# Minibinder design against a Methanonatronarchaeum CBS domain protein

Target, a CBS domain containing protein from Methanonatronarchaeum: MSGIKAGDIMIPCSRVVCIGPDDHLAKARLVMSRNNVGGLPVTVEGRIVGFITLRDITLCPAPPEFRVSEMMTRDVITKDVDTSVKELADIMVETGIQRIPIVSGGSLVGLVTQSSVIKAARDVL

Starting binder, 93 residues: SAYEKLGKAWLKQQEEQAEAAKKAGAPYLQVLVKAKDKDGNEYSKTLELPYLQDLTDYQMKEQAKKSARLLVRLGLFEGKDIVSATFKVKVIQ

Structure prediction before any mutation:
């Protein structure tokens, strides 16, 4: 566990489904449903600018034509590839967030999910 | 407008839930909204919003800020062309 890093377990950015801040909430909901994911990094030219989850869209009566930027988390908790799995797990426990974007110089390089952490932990038990 | 009607109805529902919690001695949220219009004029309102069970403190504060931001977009400051806003969330227990 202590030797395993975010870069070892993350979903690489080539496989991460993202959305733009100017996309409509209706598109964000459709993208989440079609890809069976509960949240999307919000990016502009590969740079993370926010994070939006299904809960963000469903807990408020936001019109579907409103933009992702209106409902996204702007102060996104992000980490780098060298972050330990334990630190990622601690963040998830303390904050309740289930997805942590992995960045390099602000650019998205991957995504660590709660499932990623659980799978890594299971493999060493 | 339709957005203003939606925002008013939703805010009324939220404040009724918060008021019920307040009367019961249960937790609720206060959100201080500070906004600026395109001309630089400043406005503020304090919203009372429901406490969300089963969320961490972090999640609850983020959700409260998102709810307040949506209300601003739906016309919380009627007739004002709001271009920026800040939000401060306090749990009242």
């Amino acid at each position: 566990m202590s030797g395993i890093k975010a870069g070892d377990i993350m979903i690489p950015c080539s496989r991460v489904v993202c959305i733009g801040p100017d996309d409509h909430l209706a598109k964000a909901r459709l993208v989440m449903s079609r890809n069976n994911v509960g949240g999307l990094p919000v990016t502009v030219e590969g740079r993370i600018v926010g994070f939006i989850t299904l809960r963000d869209i469903t807990l408020c009566p936001a019109p579907p034509e409103f933009r992702v930027s209106e409902m996204m988390t702007r102060d996104v908790i992000t980490k780098d590839v060298d972050t330990s799995v334990k630190e990622l797990a601690d963040i998830m426990v303390e904050t309740g967030i289930q997805r942590i974007p992995i960045v390099s110089g602000g650019s998205l390089v991957g995504l660590v999910t709660q499932s990623s952490v659980i799978k890594a932990a299971r493999d060493v038990l | 407008s339709a957005y203003e009607k939606l925002g008013k109805a939703w805010l009324k529902q939220q404040e009724e839930q918060a008021e019920a919690a307040k009367k019961a001695g249960a937790p609720y949220l206060q959100v201080l909204v500070k906004a600026k219009d395109k001309d630089g004029n400043e406005y503020s309102k304090t919203l009372e919003l429901p406490y969300l069970q089963d969320l961490t403190d972090y999640q609850m504060k983020e959700q409260a800020k998102k709810s307040a931001r949506l209300l601003v977009r739906l016309g919380l400051f009627e007739g004002k062309d709001i271009v920026s806003a800040t939000f401060k969330v306090k749990v009242i227990q």

The site centres on a mostly nonpolar stretch of the target, L59 to P63, together with F66 and M71. Acidic D56 and E70 border it, and T95 to I97 form another patch. The binder meets this surface with helix 1, helix 2 and the loop leading into helix 2.

Every structure and binding effect here is computed, not measured. Each step is compared with the parent, the best design so far, and only improvements are carried forward.

## Helix 1 and the surface around target L59

Due to W10→F in helix 1, the interaction is predicted to be reinforced. Both rings rest against target C60 and P61, while binder L70 loses its contact with target M71. The smaller ring may fit this surface more easily, though the contacts do not explain the gain. F10 is carried forward.

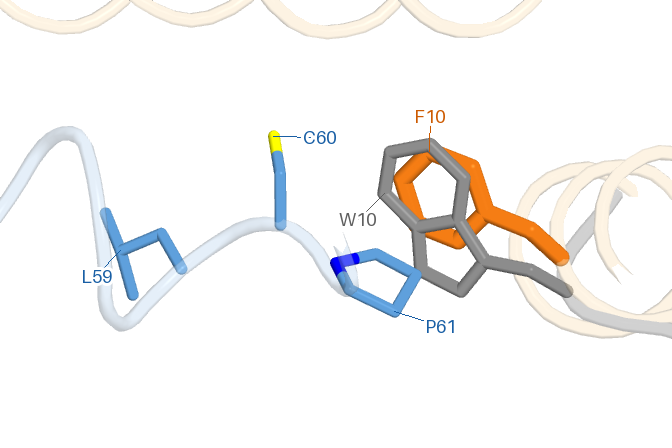
W10→F beside target L59, C60 and P61, with the old side chain gray, the new one orange and target residues blue. The close-ups each come from a single predicted structure, whose polar contacts are dashed; the text follows the consensus of the predictions, so the two can differ.

Once E62→A and Q63→R are introduced in helix 2, the design is expected to become a weaker binder. Position 62 loses a glancing contact with target T73, and arginine at 63 lies against target L59 as glutamine does. A charge may be unwelcome beside that leucine, but the step does not separate the two substitutions.

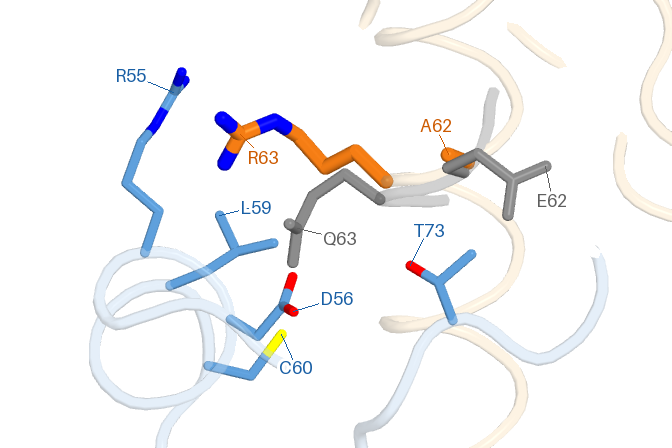
E62→A and Q63→R with target R55, D56, L59, C60 and T73.

If L52→F in the binder's loop is tested, it should come out level with the parent. Either side chain touches target L59, so the larger ring appears to add nothing useful. L52 stays.

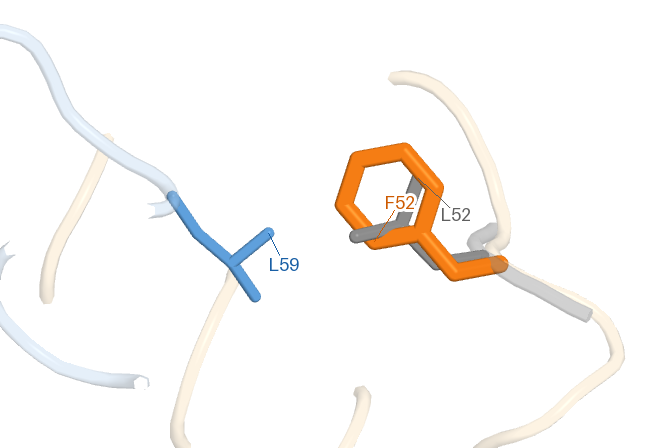
L52→F next to target L59.

## Helix 2 across target D56, L59 and E70

Upon K66→H in helix 2, the complex is predicted to form less readily. Lysine lies along target D56, M71 and T73, with a salt bridge to D56 and a hydrogen bond to T73. Histidine keeps these neighbours, and binder L70 regains target M71, but the salt bridge becomes a hydrogen bond. A mostly neutral ring is probably a poorer partner for the aspartate.

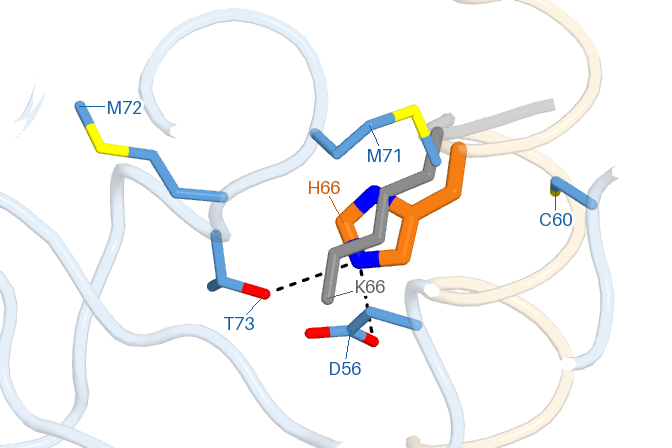
K66→H among target D56, M71 and T73.

As for the R73→Y variant, further along helix 2, it binds the target far worse in the prediction. Arginine leans on target F66 and E70 and forms a salt bridge with the latter. Tyrosine cannot supply that charge, which may account for the drop, but its modelled placement is too uncertain to describe new contacts.

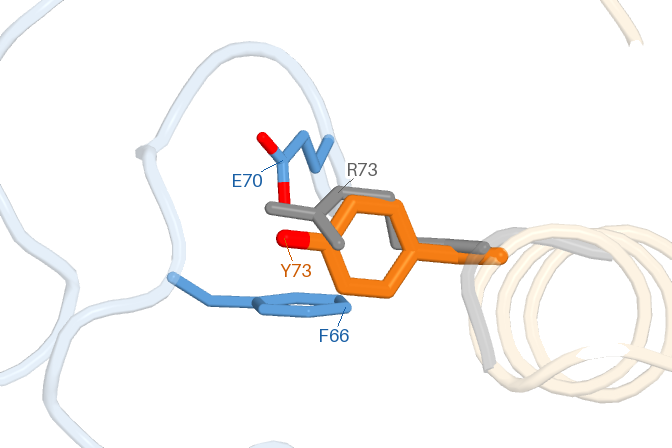
R73→Y with target F66 and E70.

According to the structural model, Q63→I increases binding to the target. Isoleucine keeps the contact with target L59, and plausibly suits it better than a polar amide does. Elsewhere, binder K66 gains a hydrogen bond to the backbone of target M71, while binder L6 and F10 lose touch with target P61 and C60, respectively. I63 joins F10 in the parent.

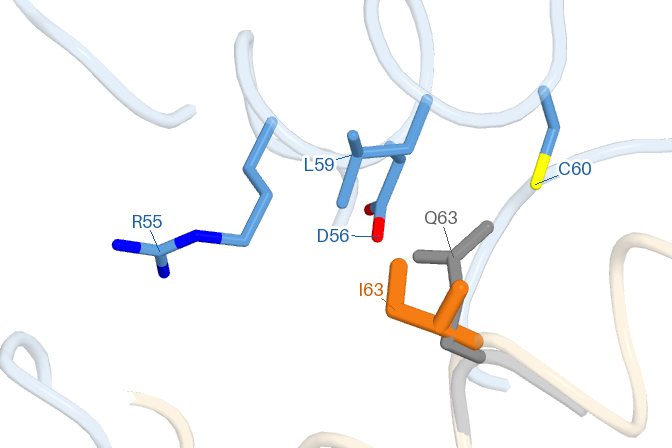
Q63→I near target R55, D56, L59 and C60.

Due to K66→T, the modelled interaction is severely undermined. Threonine touches target C60 and M71, but the salt bridge to D56 and the hydrogen bonds to T73 and the M71 backbone are gone. Binder I63 and L70 pick up target R55 and M71, respectively, and binder L74 loses target P63. Taken with the histidine result, this suggests that position 66 needs both reach and positive charge.

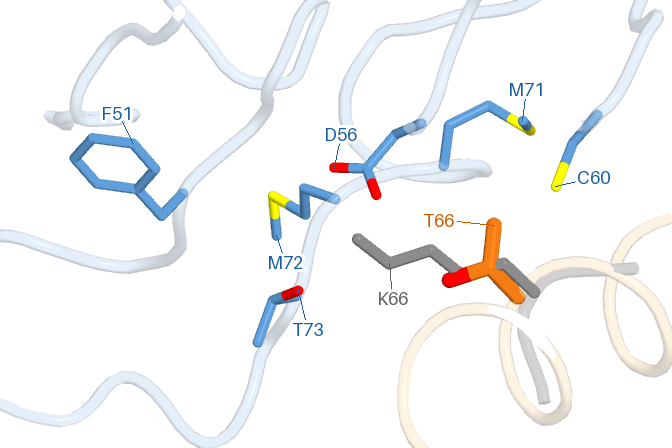
K66→T among target D56, C60, M71 and T73.

Once A20→E in helix 1 and I63→F in helix 2 are introduced, predicted binding becomes weaker. Position 20 has no lasting contact with the target in either form. Phenylalanine at 63 reaches target C60 as well as L59, and binder L6 and R69 gain contacts with target P61 and R74, respectively. However, binder K66 loses its hydrogen bond to the target M71 backbone. The bulky ring may shift helix 2, although an effect of E20 cannot be excluded.

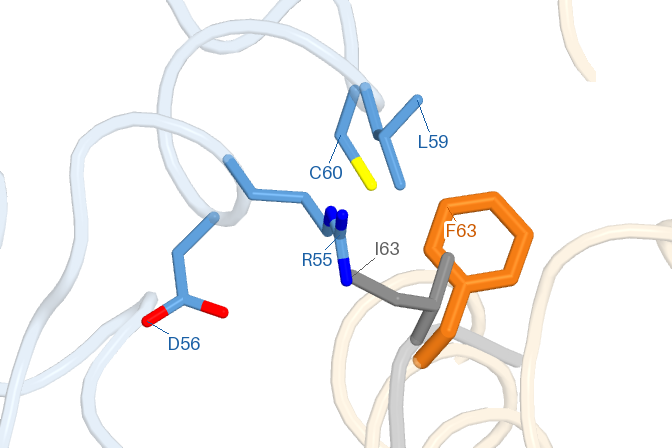
I63→F near target R55, D56, L59 and C60.

## The edge formed by target P63, F66 and E70

If L6→M in helix 1 and R69→H in helix 2 are tested together, they should come out ahead of the parent. Methionine touches target P63 just as leucine does. At 69, an arginine close to the like charge of target R74 gives way to a histidine that hydrogen bonds to target E70. Trading repulsion for a polar contact is a plausible explanation, but neither substitution is tried alone. M6 and H69 both enter the parent.

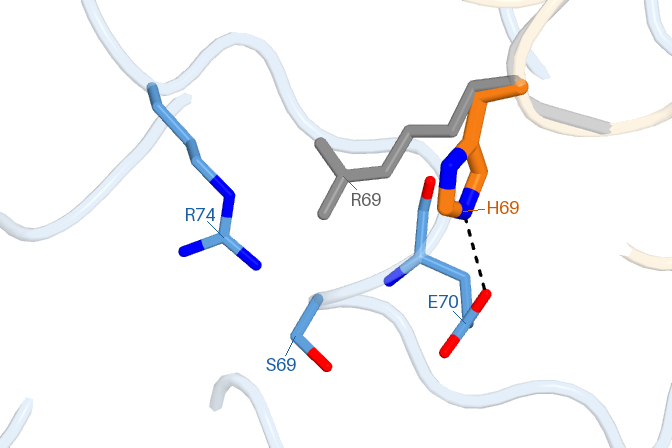
R69→H with target S69, E70 and R74.

Upon R73→H, the complex is expected to form less readily. Histidine still meets target F66 and lies against E70, but a hydrogen bond replaces the salt bridge. Binder H69 also loses its hydrogen bond to target E70, and binder L70 its contact with target P61. As with tyrosine, a ring seems a poor replacement for the long, charged arginine.

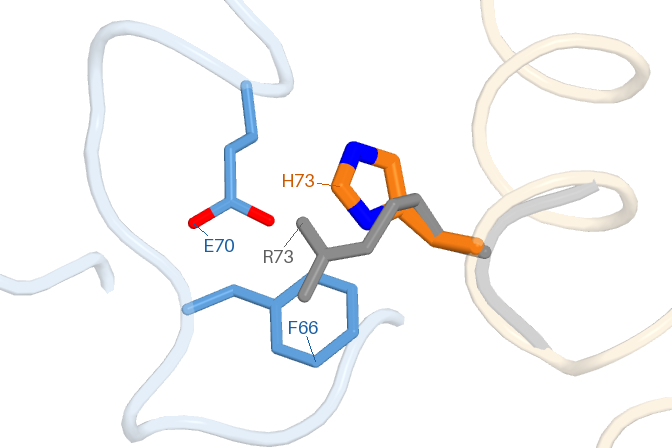
R73→H with target F66 and E70.

## The binder loop and the nonpolar contacts of helix 2

As for the variant with L55→I in the loop and Q59→V in helix 2, it is predicted to bind about as well as the parent. Position 55 lets go of target R55. Valine at 59 stays against target G96 but cannot make glutamine's hydrogen bond to that backbone. Both lost contacts appear dispensable, at least in this combination, and neither substitution is kept.

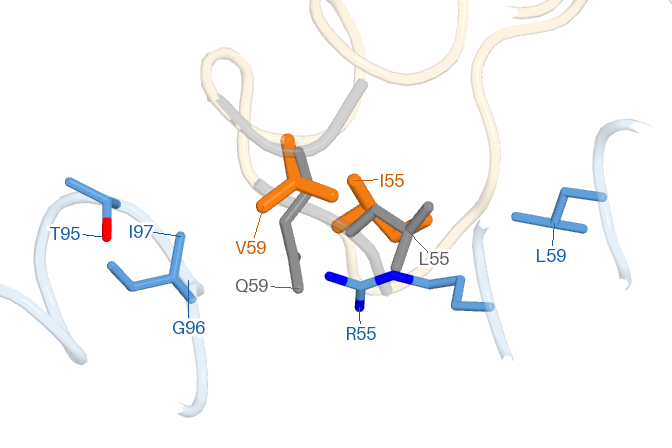
L55→I and Q59→V with target R55, L59, T95, G96 and I97.

According to the structural model, L52→A in the loop with L70→F in helix 2 greatly decreases binding. Alanine no longer reaches target L59, while phenylalanine keeps leucine's partners, target C60, P61, A62 and F66. Binder L55 and L74 come away from target R55 and P63, respectively. The cause could be lost packing at 52, crowding at 70, or both.

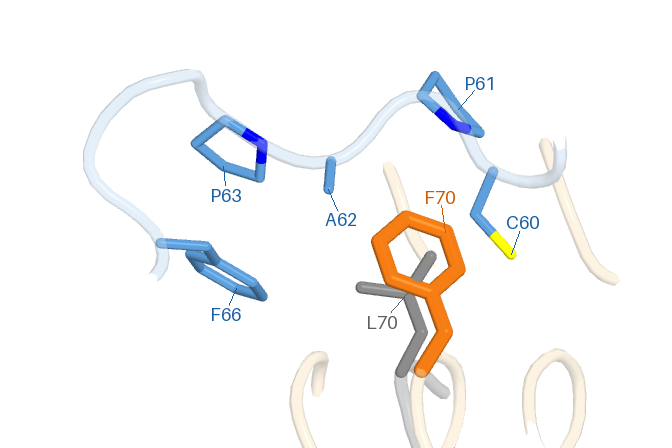
L70→F against target C60, P61, A62, P63 and F66.

## The polar rim at target T73, E70 and T95

With E62→L in helix 2, the computed interaction is undisturbed. Glutamate only grazes target T73, whereas leucine settles against it. The added contact seems to be worth little, and E62 stays.

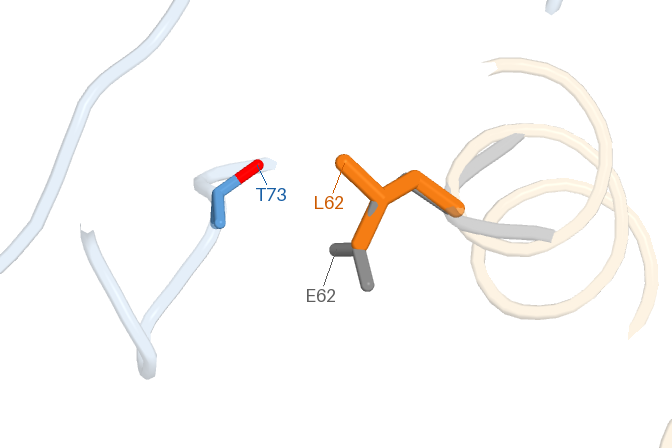
E62→L next to target T73.

Once E62→R is introduced, the design is predicted to be neither a tighter nor a weaker binder. Arginine makes fuller contact with target T73 and adds a salt bridge to target D56. That aspartate already pairs with binder K66, which may limit the value of a second positive partner. The parent is unchanged.

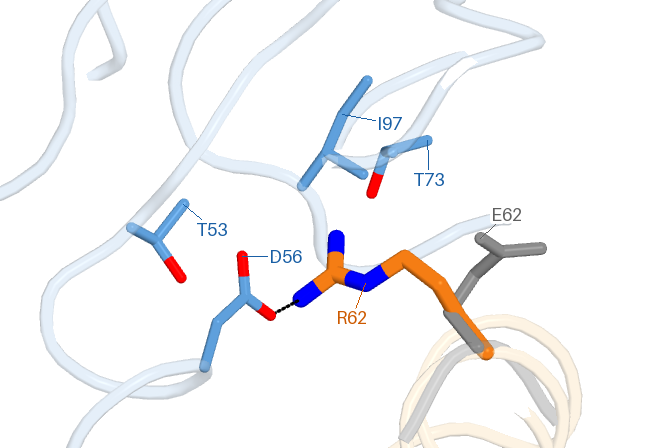
E62→R with target T53, D56, T73 and I97.

If H69→Y is tested, it should come out level with the parent. Tyrosine preserves the hydrogen bond to target E70 and also rests against that residue, while binder I63 gains a contact with target C60. Either polar ring apparently serves here, and H69 is retained.

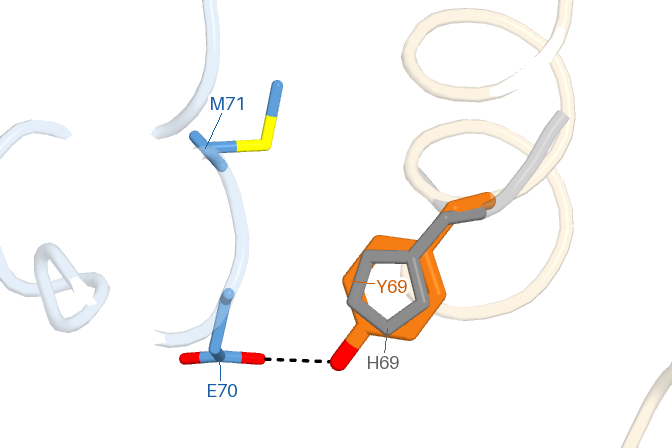
H69→Y beside target E70 and M71.

Upon T56→S in the loop, the complex is expected to form as readily as before. Serine keeps the hydrogen bond to the backbone of target T95 but loses threonine's packing against that residue. The methyl group therefore seems to contribute little. T56 remains.

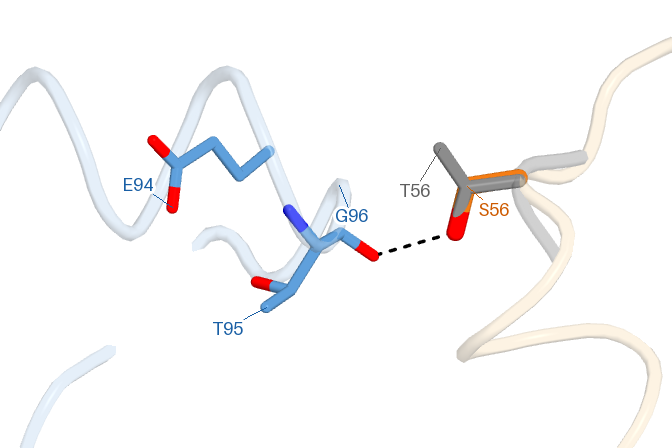
T56→S beside target E94, T95 and G96.

## The whole interface

The best design carries L6→M, W10→F, Q63→I and R69→H, and is predicted to bind far better than the starting binder, with a confidently modelled interface.

Its sequence: SAYEKMGKAFLKQQEEQAEAAKKAGAPYLQVLVKAKDKDGNEYSKTLELPYLQDLTDYQMKEIAKKSAHLLVRLGLFEGKDIVSATFKVKVIQ

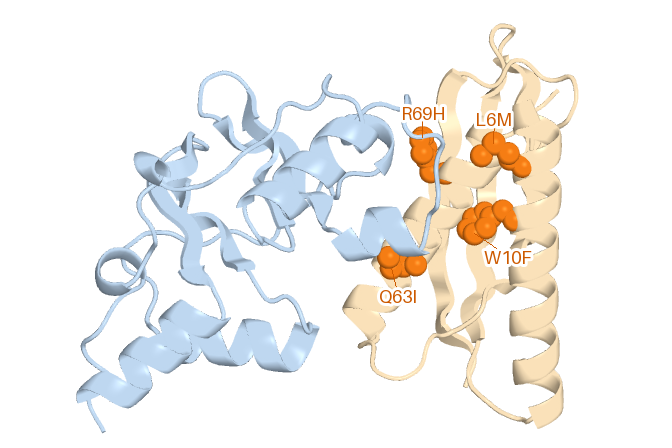
The final complex, with the target pale blue, the binder pale orange and the side chains that differ from the start as orange spheres.

The predictions favor a helix that lays nonpolar side chains over the target's L59 to F66 stretch and reaches the flanking acids with long, positive ones. The clearest requirements are binder K66, paired with target D56, and binder R73, paired with target E70. Histidine weakens predicted binding at either position, and threonine at 66 or tyrosine at 73 costs far more.

On the nonpolar surface, they favor moderate size: isoleucine at binder position 63 against target L59, and phenylalanine over tryptophan at 10 against target P61. Binder L52 and L70 are worth preserving, although phenylalanine is tolerated at 52. Paired substitutions argue, less directly, against arginine or phenylalanine at 63, and against shrinking 52 while enlarging 70. Binder Y3, Y58 and L74 also touch the target but are never varied.

At the rim, the predictions favor a hydrogen-bonding ring at binder position 69, in the company of M6, over an arginine close to target R74. Binder positions 55, 56, 59 and 62 accept some change with no predicted gain, so an extra contact there is no reason to disturb K66, R73 or the nonpolar packing beside them.